# Mutating a minibinder against an SRPBCC family protein

The target is an SRPBCC family protein from Pseudomonadota.

Target sequence: MALFETAARFDAPAPLVWSYVSWDGMPKLVEGGFFTSADFPAGPEIRPGALRRLSTPDGSFTERLEDYRAADFTYRYRMVDTGPFPLTDYEGIVAVTPAGSGCCLKFGHSATLIGLSAAEWETGWLAIEASVFDFIRRQTGG

Starting binder sequence: DEEEEEGIKFLIKFLARLFEKFAEELDDDDDDEHTKSSKERVEILEELEEMIKKLLKRFKKLLKQ

The predicted pose of the binder on its target:
């Protein structure tokens, strides 16, 4: 099992950045081209046990919400269907922390990797998260 | 082994899609205020290229086993 974390600072306020990464904000990332579709197989209610299914050209994966604290701009989730990813036991966290007039966005996860070293997986993961950070900055002006 | 090959192939394909995405966005940002965003995307493209090169080296080594 390996642990990964990355963070970026934004000039935009926390609620705006949160709107792009909250559990139900995922459709905005579909517009950014990161997924081909997103839906909620267990319905739209946001509570522990909710399911979020994300699709890519290589297949779909499904996440389950484990803890949701919207007032604190944070949630924890796990993959219940890892789809095309070469991993098991994926658990993740999203957190946005106000900092002055701006904020800091953090992505973190743990997973058991299949056929990849931690460094190889981290290389790909950091690239995707950097592209998400870039998209959000473009949408929010900083 | 077969798991390593599949994991590396997945990651190469994934990075190639990201590369294409960022490269297409370079064509769309030719106004004056996109200079910072363009520089960031070029840096990401350079990192993706280096990563793909390293993964290809490893993949070629696996094929010779």
């Amino acid at each position: 099992m390996a642990l990964f974390e990355t963070a970026a600072r934004f000039d935009a306020p926390a609620p705006l950045v949160w709107s792009y990464v909250s559990w139900d904000g995922m459709p905005k990332l579909v517009e950014g081209g990161f997924f081909t579709s997103a839906d909620f197989p267990a319905g739209p209610e946001i509570r522990p046990g909710a399911l979020r299914r994300l699709s890519t050209p290589d297949g779909s994966f499904t996440e389950r919400l484990e803890d949701y604290r919207a007032a604190d701009f944070t949630y924890r989730y796990r993959m219940v269907d890892t789809g095309p990813f070469p991993l098991t036991d994926y658990e993740g966290i999203v957190a946005v922390t106000p900092a002055g007039s701006g904020c800091c966005l953090k992505f973190g996860h743990s997973a058991t990797l299949i056929g990849l070293s931690a460094a190889e997986w981290e290389t790909g993961w950091l690239a995707i998260e950097a592209s998400v950070f870039d998209f959000i900055r473009r949408q929010t002006g900083g | 082994d077969e798991e390593e090959e599949e994991g590396i192939k997945f990651l190469i394909k994934f990075l190639a899609r990201l590369f294409e995405k960022f490269a297409e966005e370079l064509d769309d940002d030719d106004d004056d205020e996109h200079t910072k965003s363009s520089k960031e995307r070029v840096e990401i493209l350079e990192e993706l290229e280096e990563m793909i090169k390293k993964l290809l080296k490893r993949f070629k080594k696996l094929l010779k086993q």

All structures and outcomes here are computed predictions, untested by experiment.

1. The first design combines E4D and L48E. The binder's E4, in helix 1, rests against target G115, while its L48, in helix 2, grazes target A127. The result is a large predicted loss, so the starting design remains the incumbent. The model finds no reliable placement for the variant, and the effects of the two mutations cannot be separated.

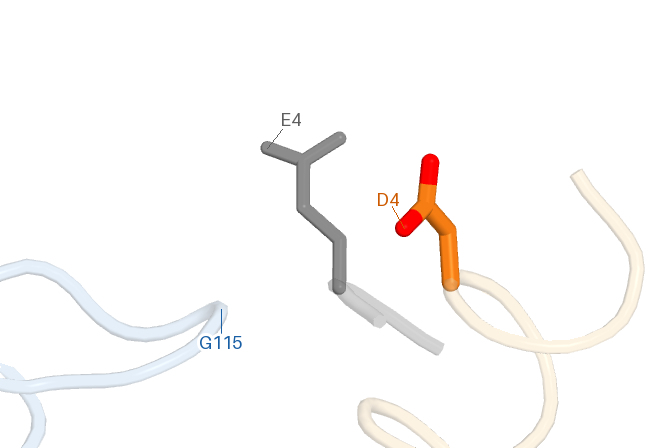
E4D near target G115, with the old side chain in gray, the new one in orange and the target in blue. Only one of the repeated predictions is pictured each time, with dashes for its possible hydrogen bonds; only those that persist from model to model count as bonds in the text.

2. L11E changes a helix 1 leucine that lies against target L116 and E120. By the model, this design is far less likely to bind, and it is dropped. No dependable pose emerges. A plausible reason is that glutamate brings a negative charge close to target E120, in partly nonpolar surroundings where water cannot easily stabilize it.

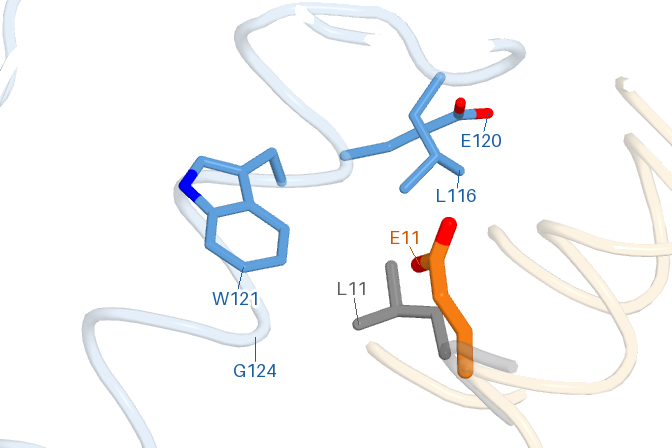
L11E with target L116, E120, W121 and G124.

3. F10L replaces the helix 1 phenylalanine that sits on the target loop of P84, F85 and P86. A large predicted loss follows, and F10 stays. The variant cannot be placed with confidence. Since leucine is also hydrophobic, the loop's prolines and aromatic ring may need the broad, flat face of phenylalanine.

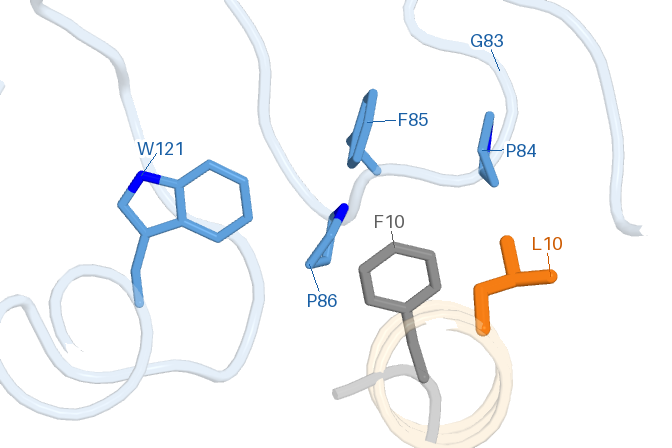
F10L beside target P84, F85, P86 and W121.

4. R58N alters a helix 2 arginine that forms a salt bridge with target E120. The prediction is essentially unchanged, and the incumbent stands. N58 hydrogen bonds to target E120 and the backbone of G115, while binder L15 and L48 settle against target G124 and A127, respectively. These contacts may offset the missing salt bridge.

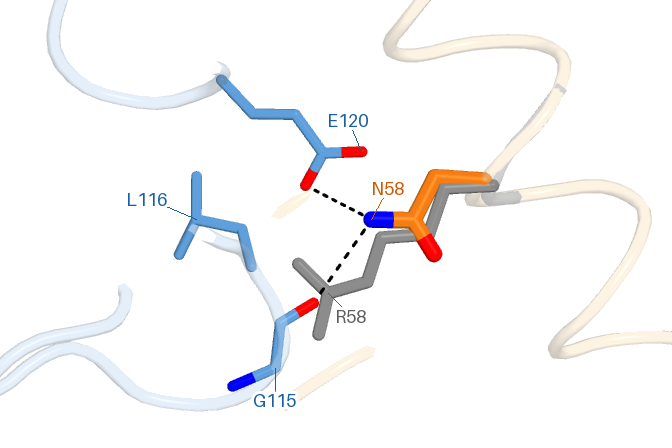
R58N with target G115, L116 and E120.

5. F22L changes a helix 1 phenylalanine in contact with target S131. This brings a predicted gain, and the design becomes the incumbent. L22 still touches S131, while binder L11 now reaches target F85 and P86, and binder L15 meets target I128. The smaller side chain perhaps lets helix 1 sit more snugly.

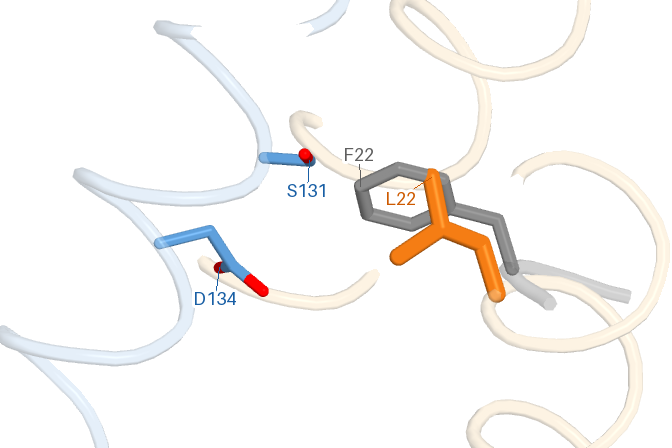
F22L near target S131 and D134.

6. E25R reverses the charge of a helix 1 glutamate that pairs with target R138 but also lies near the acidic D134. The design is less likely to bind, by the model, and is set aside. R25 hydrogen bonds to the backbone of target G32, and packing shifts along helix 1. Turning attraction to R138 into repulsion probably outweighs the new bond.

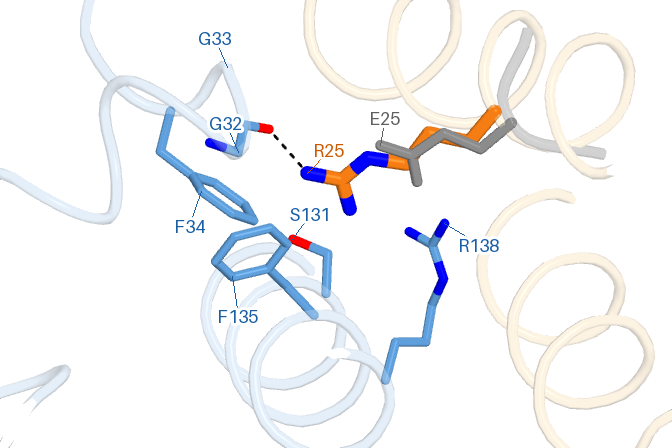
E25R with target G32, S131 and R138.

7. E40Q neutralizes a helix 2 glutamate that sits near target D134 and makes a salt bridge with target R137. The model sees little difference, so E40 is retained. Q40 only brushes those residues. Removing the charge removes both a repulsion and an attraction, which may roughly cancel.

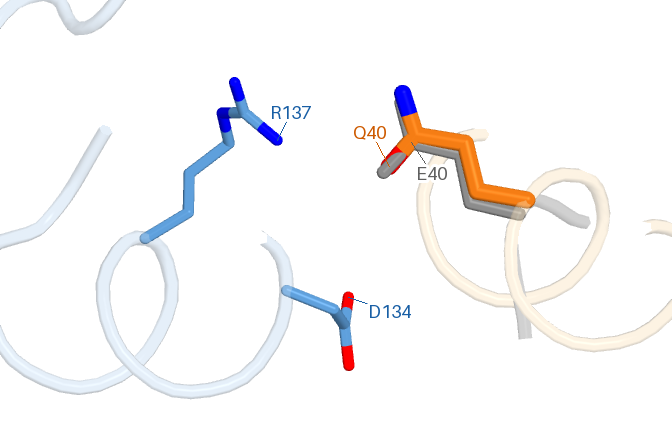
E40Q beside target D134 and R137.

8. F10D replaces the helix 1 ring that, in the incumbent, contacts target D58, P84 and F85. The predicted loss is large, and the mutation is discarded. No convincing pose is found. Aspartate probably repels D58, but because leucine also fared badly here, loss of the aromatic ring is the likelier common cause.

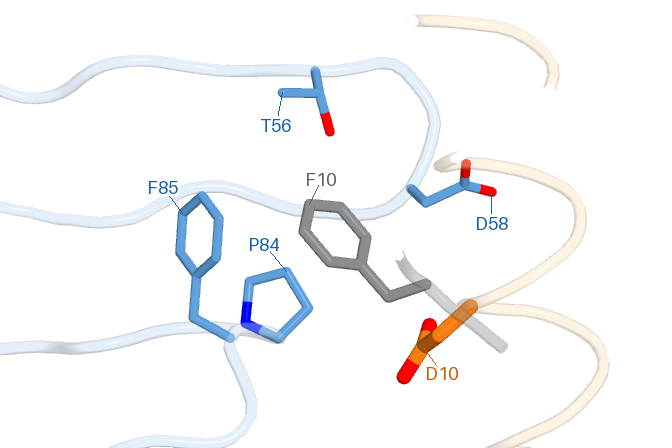
F10D with target T56, D58, P84 and F85.

9. L11G removes a helix 1 side chain that now lies against target F85, P86 and W121. By the model, the design is far more likely to bind, and it takes over as the incumbent. G11 merely skims target L116, and the binder shifts. Its F10 gains contact with target P86, F14 with W121, and L18 with G124. Binder E4 and I8 leave target G115 and L116, and binder K13 loses its salt bridge to target D58. Glycine usually destabilizes a helix, but here it seems to make room for neighboring hydrophobic residues to seat themselves, which neither leucine nor glutamate would do.

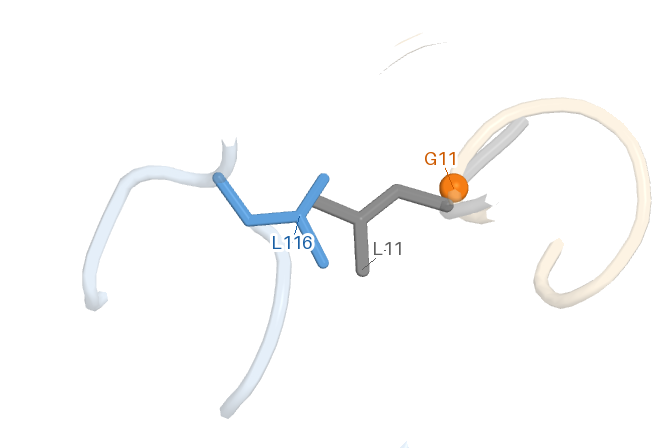
L11G near target L116.

10. L48N puts an amide in place of a helix 2 leucine that now rests on target T123 and A127. It produces a large predicted loss, so L48 is kept. N48 scarcely reaches T123, and binder F10 loses target D58, despite new contacts elsewhere. The methyl groups of T123 and A127 likely favor a nonpolar partner. The first design, which included L48E, fits that reading without proving it.

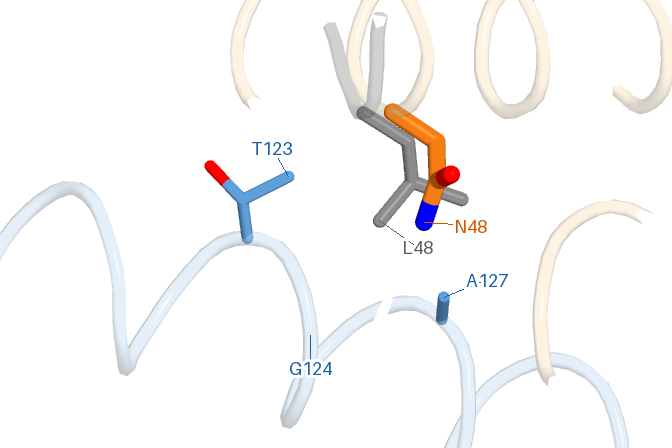
L48N with target T123, G124 and A127.

11. K39Q changes a helix 2 lysine with no lasting target contact. The predicted outcome is neutral, and the incumbent holds. Q39 does not engage the target either, which presumably explains the indifference.

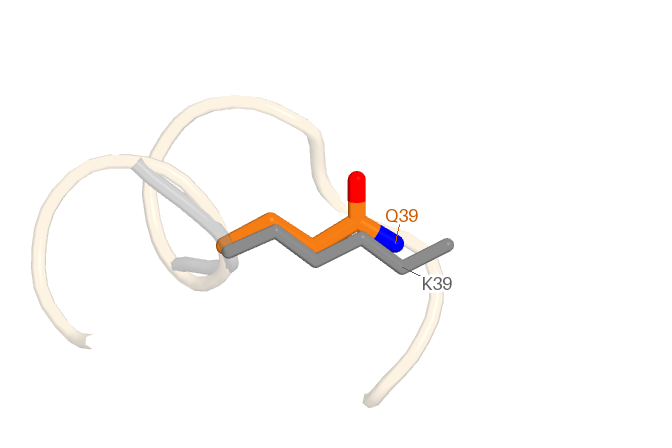
K39Q, with no target residue close enough to draw.

12. E3A trims a glutamate at the start of helix 1 that lightly touches target I114. The design is about as likely to bind as the incumbent, by the model, and is not adopted. A3 makes the same glancing contact, suggesting that this position contributes little.

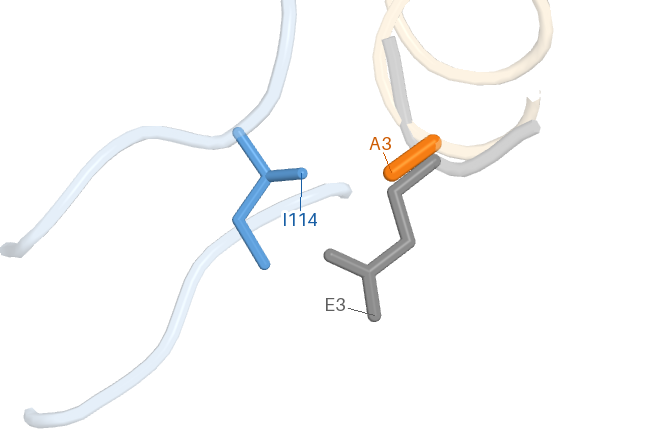
E3A beside target I114.

13. R41K and L63K arrive together in helix 2. Binder R41 forms a salt bridge with target D134 but lies near the positive target R138, while binder L63 has no persistent partner on the target. The pair yields a predicted gain, and both mutations enter the incumbent. K41 keeps the salt bridge without the close approach to R138, and K63 stays off the interface. Reduced repulsion could be responsible, as could a more polar surface at position 63, so neither mutation can be credited alone.

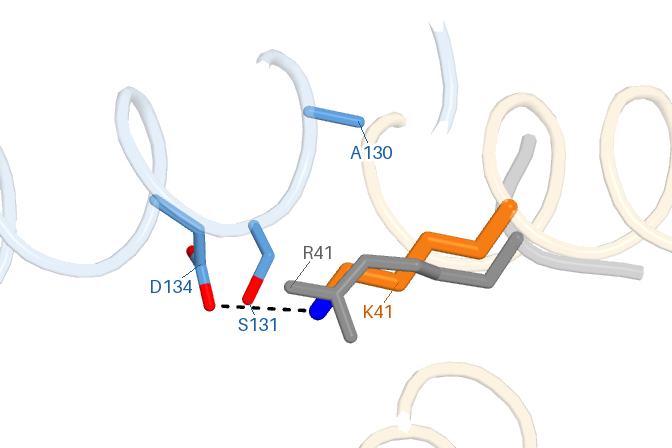
R41K with target A130, S131 and D134.

14. K21H exchanges a helix 1 lysine that leans on target F34. Neither a predicted gain nor a loss results, and K21 remains. H21 hydrogen bonds to target S131, binder F14 picks up target F85, and binder K41 comes near target R138. The favorable and unfavorable changes may balance.

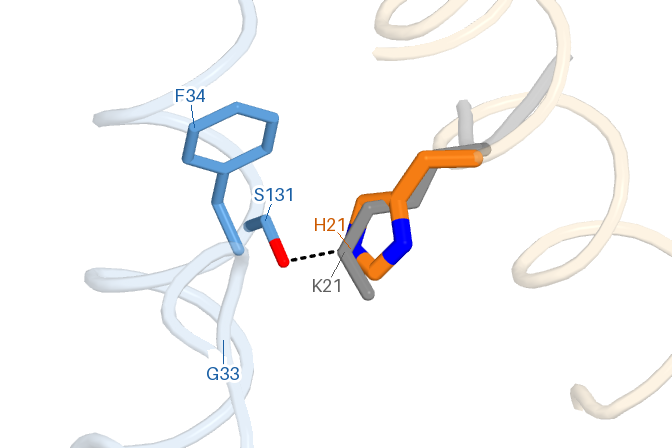
K21H near target G33, F34 and S131.

15. K39Q returns, now on the current incumbent, where this helix 2 lysine still lacks a stable target contact. Again the prediction hardly moves, and the mutation is left behind. Q39 also stays clear of the target, so the charge here appears to matter little.

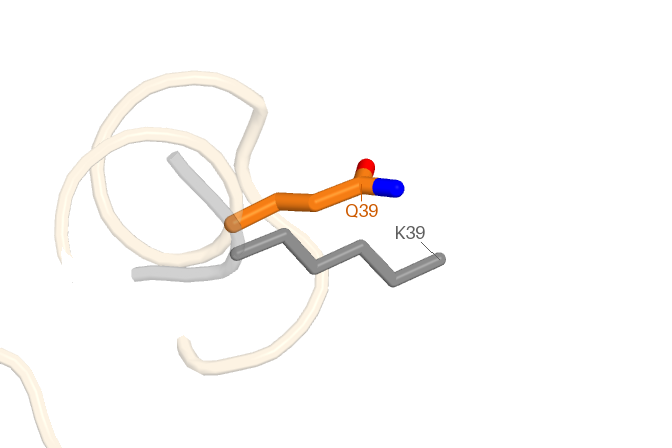
K39Q on the binder, with no target residue within drawing range.

16. L55P replaces a helix 2 leucine nestled against target L116 and E120. The model rates the design less likely to bind, and the incumbent is unchanged. P55 keeps contact with E120 but loses L116. Binder I8 gains target G115, and binder F10 trades target D58 for L116 and W121. Proline offers less nonpolar reach and lacks the backbone hydrogen that a helix uses for bonding, and either could account for the loss.

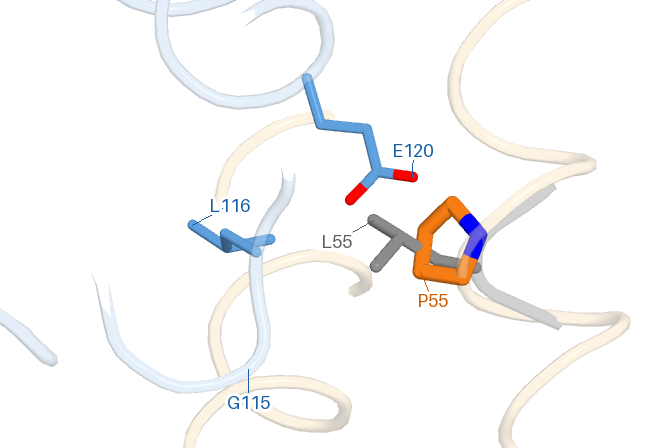
L55P with target G115, L116 and E120.

The best design overall carries L11G, F22L, R41K and L63K. It shows a large predicted gain over the start, and its interface is modelled with confidence.

Final binder sequence: DEEEEEGIKFGIKFLARLFEKLAEELDDDDDDEHTKSSKEKVEILEELEEMIKKLLKRFKKLKKQ

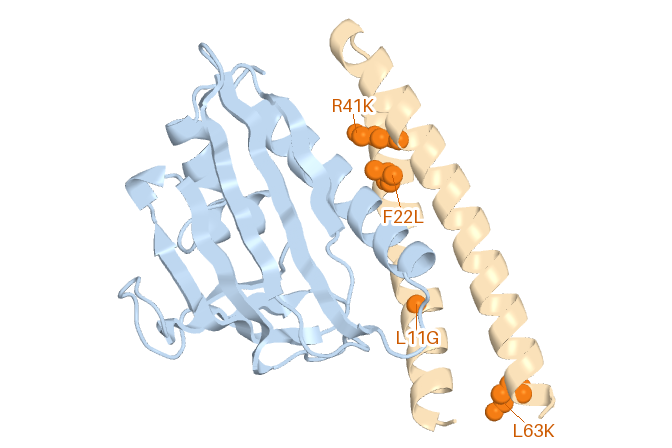
The final complex, with the target in pale blue, the binder in pale orange and side chains that differ from the start as orange spheres.

Against this target, the predictions favor a hydrophobic face spread over both binder helices. On helix 1, position 10 calls for an aromatic ring against target P84, F85 and P86. Position 11 does best with glycine, apparently helping binder F14 and L18 meet target W121, G124 and I128, and leucine is preferred to phenylalanine at position 22. On helix 2, leucines are favored at position 48, against target T123, and at position 55, against target L116 and E120. Binder I44 and M51 extend this face, although they, like F14 and L18, were never varied.

Around that face, the favored design pairs binder R17 with target D58, K41 with D134, and R58 with E120, though asparagine serves about equally at position 58. Binder positions 3, 21, 39 and 40 tolerate the mutations tried. The predictions argue against leucine or aspartate at position 10, glutamate at 11, arginine at 25, a polar side chain at 48 and proline at 55.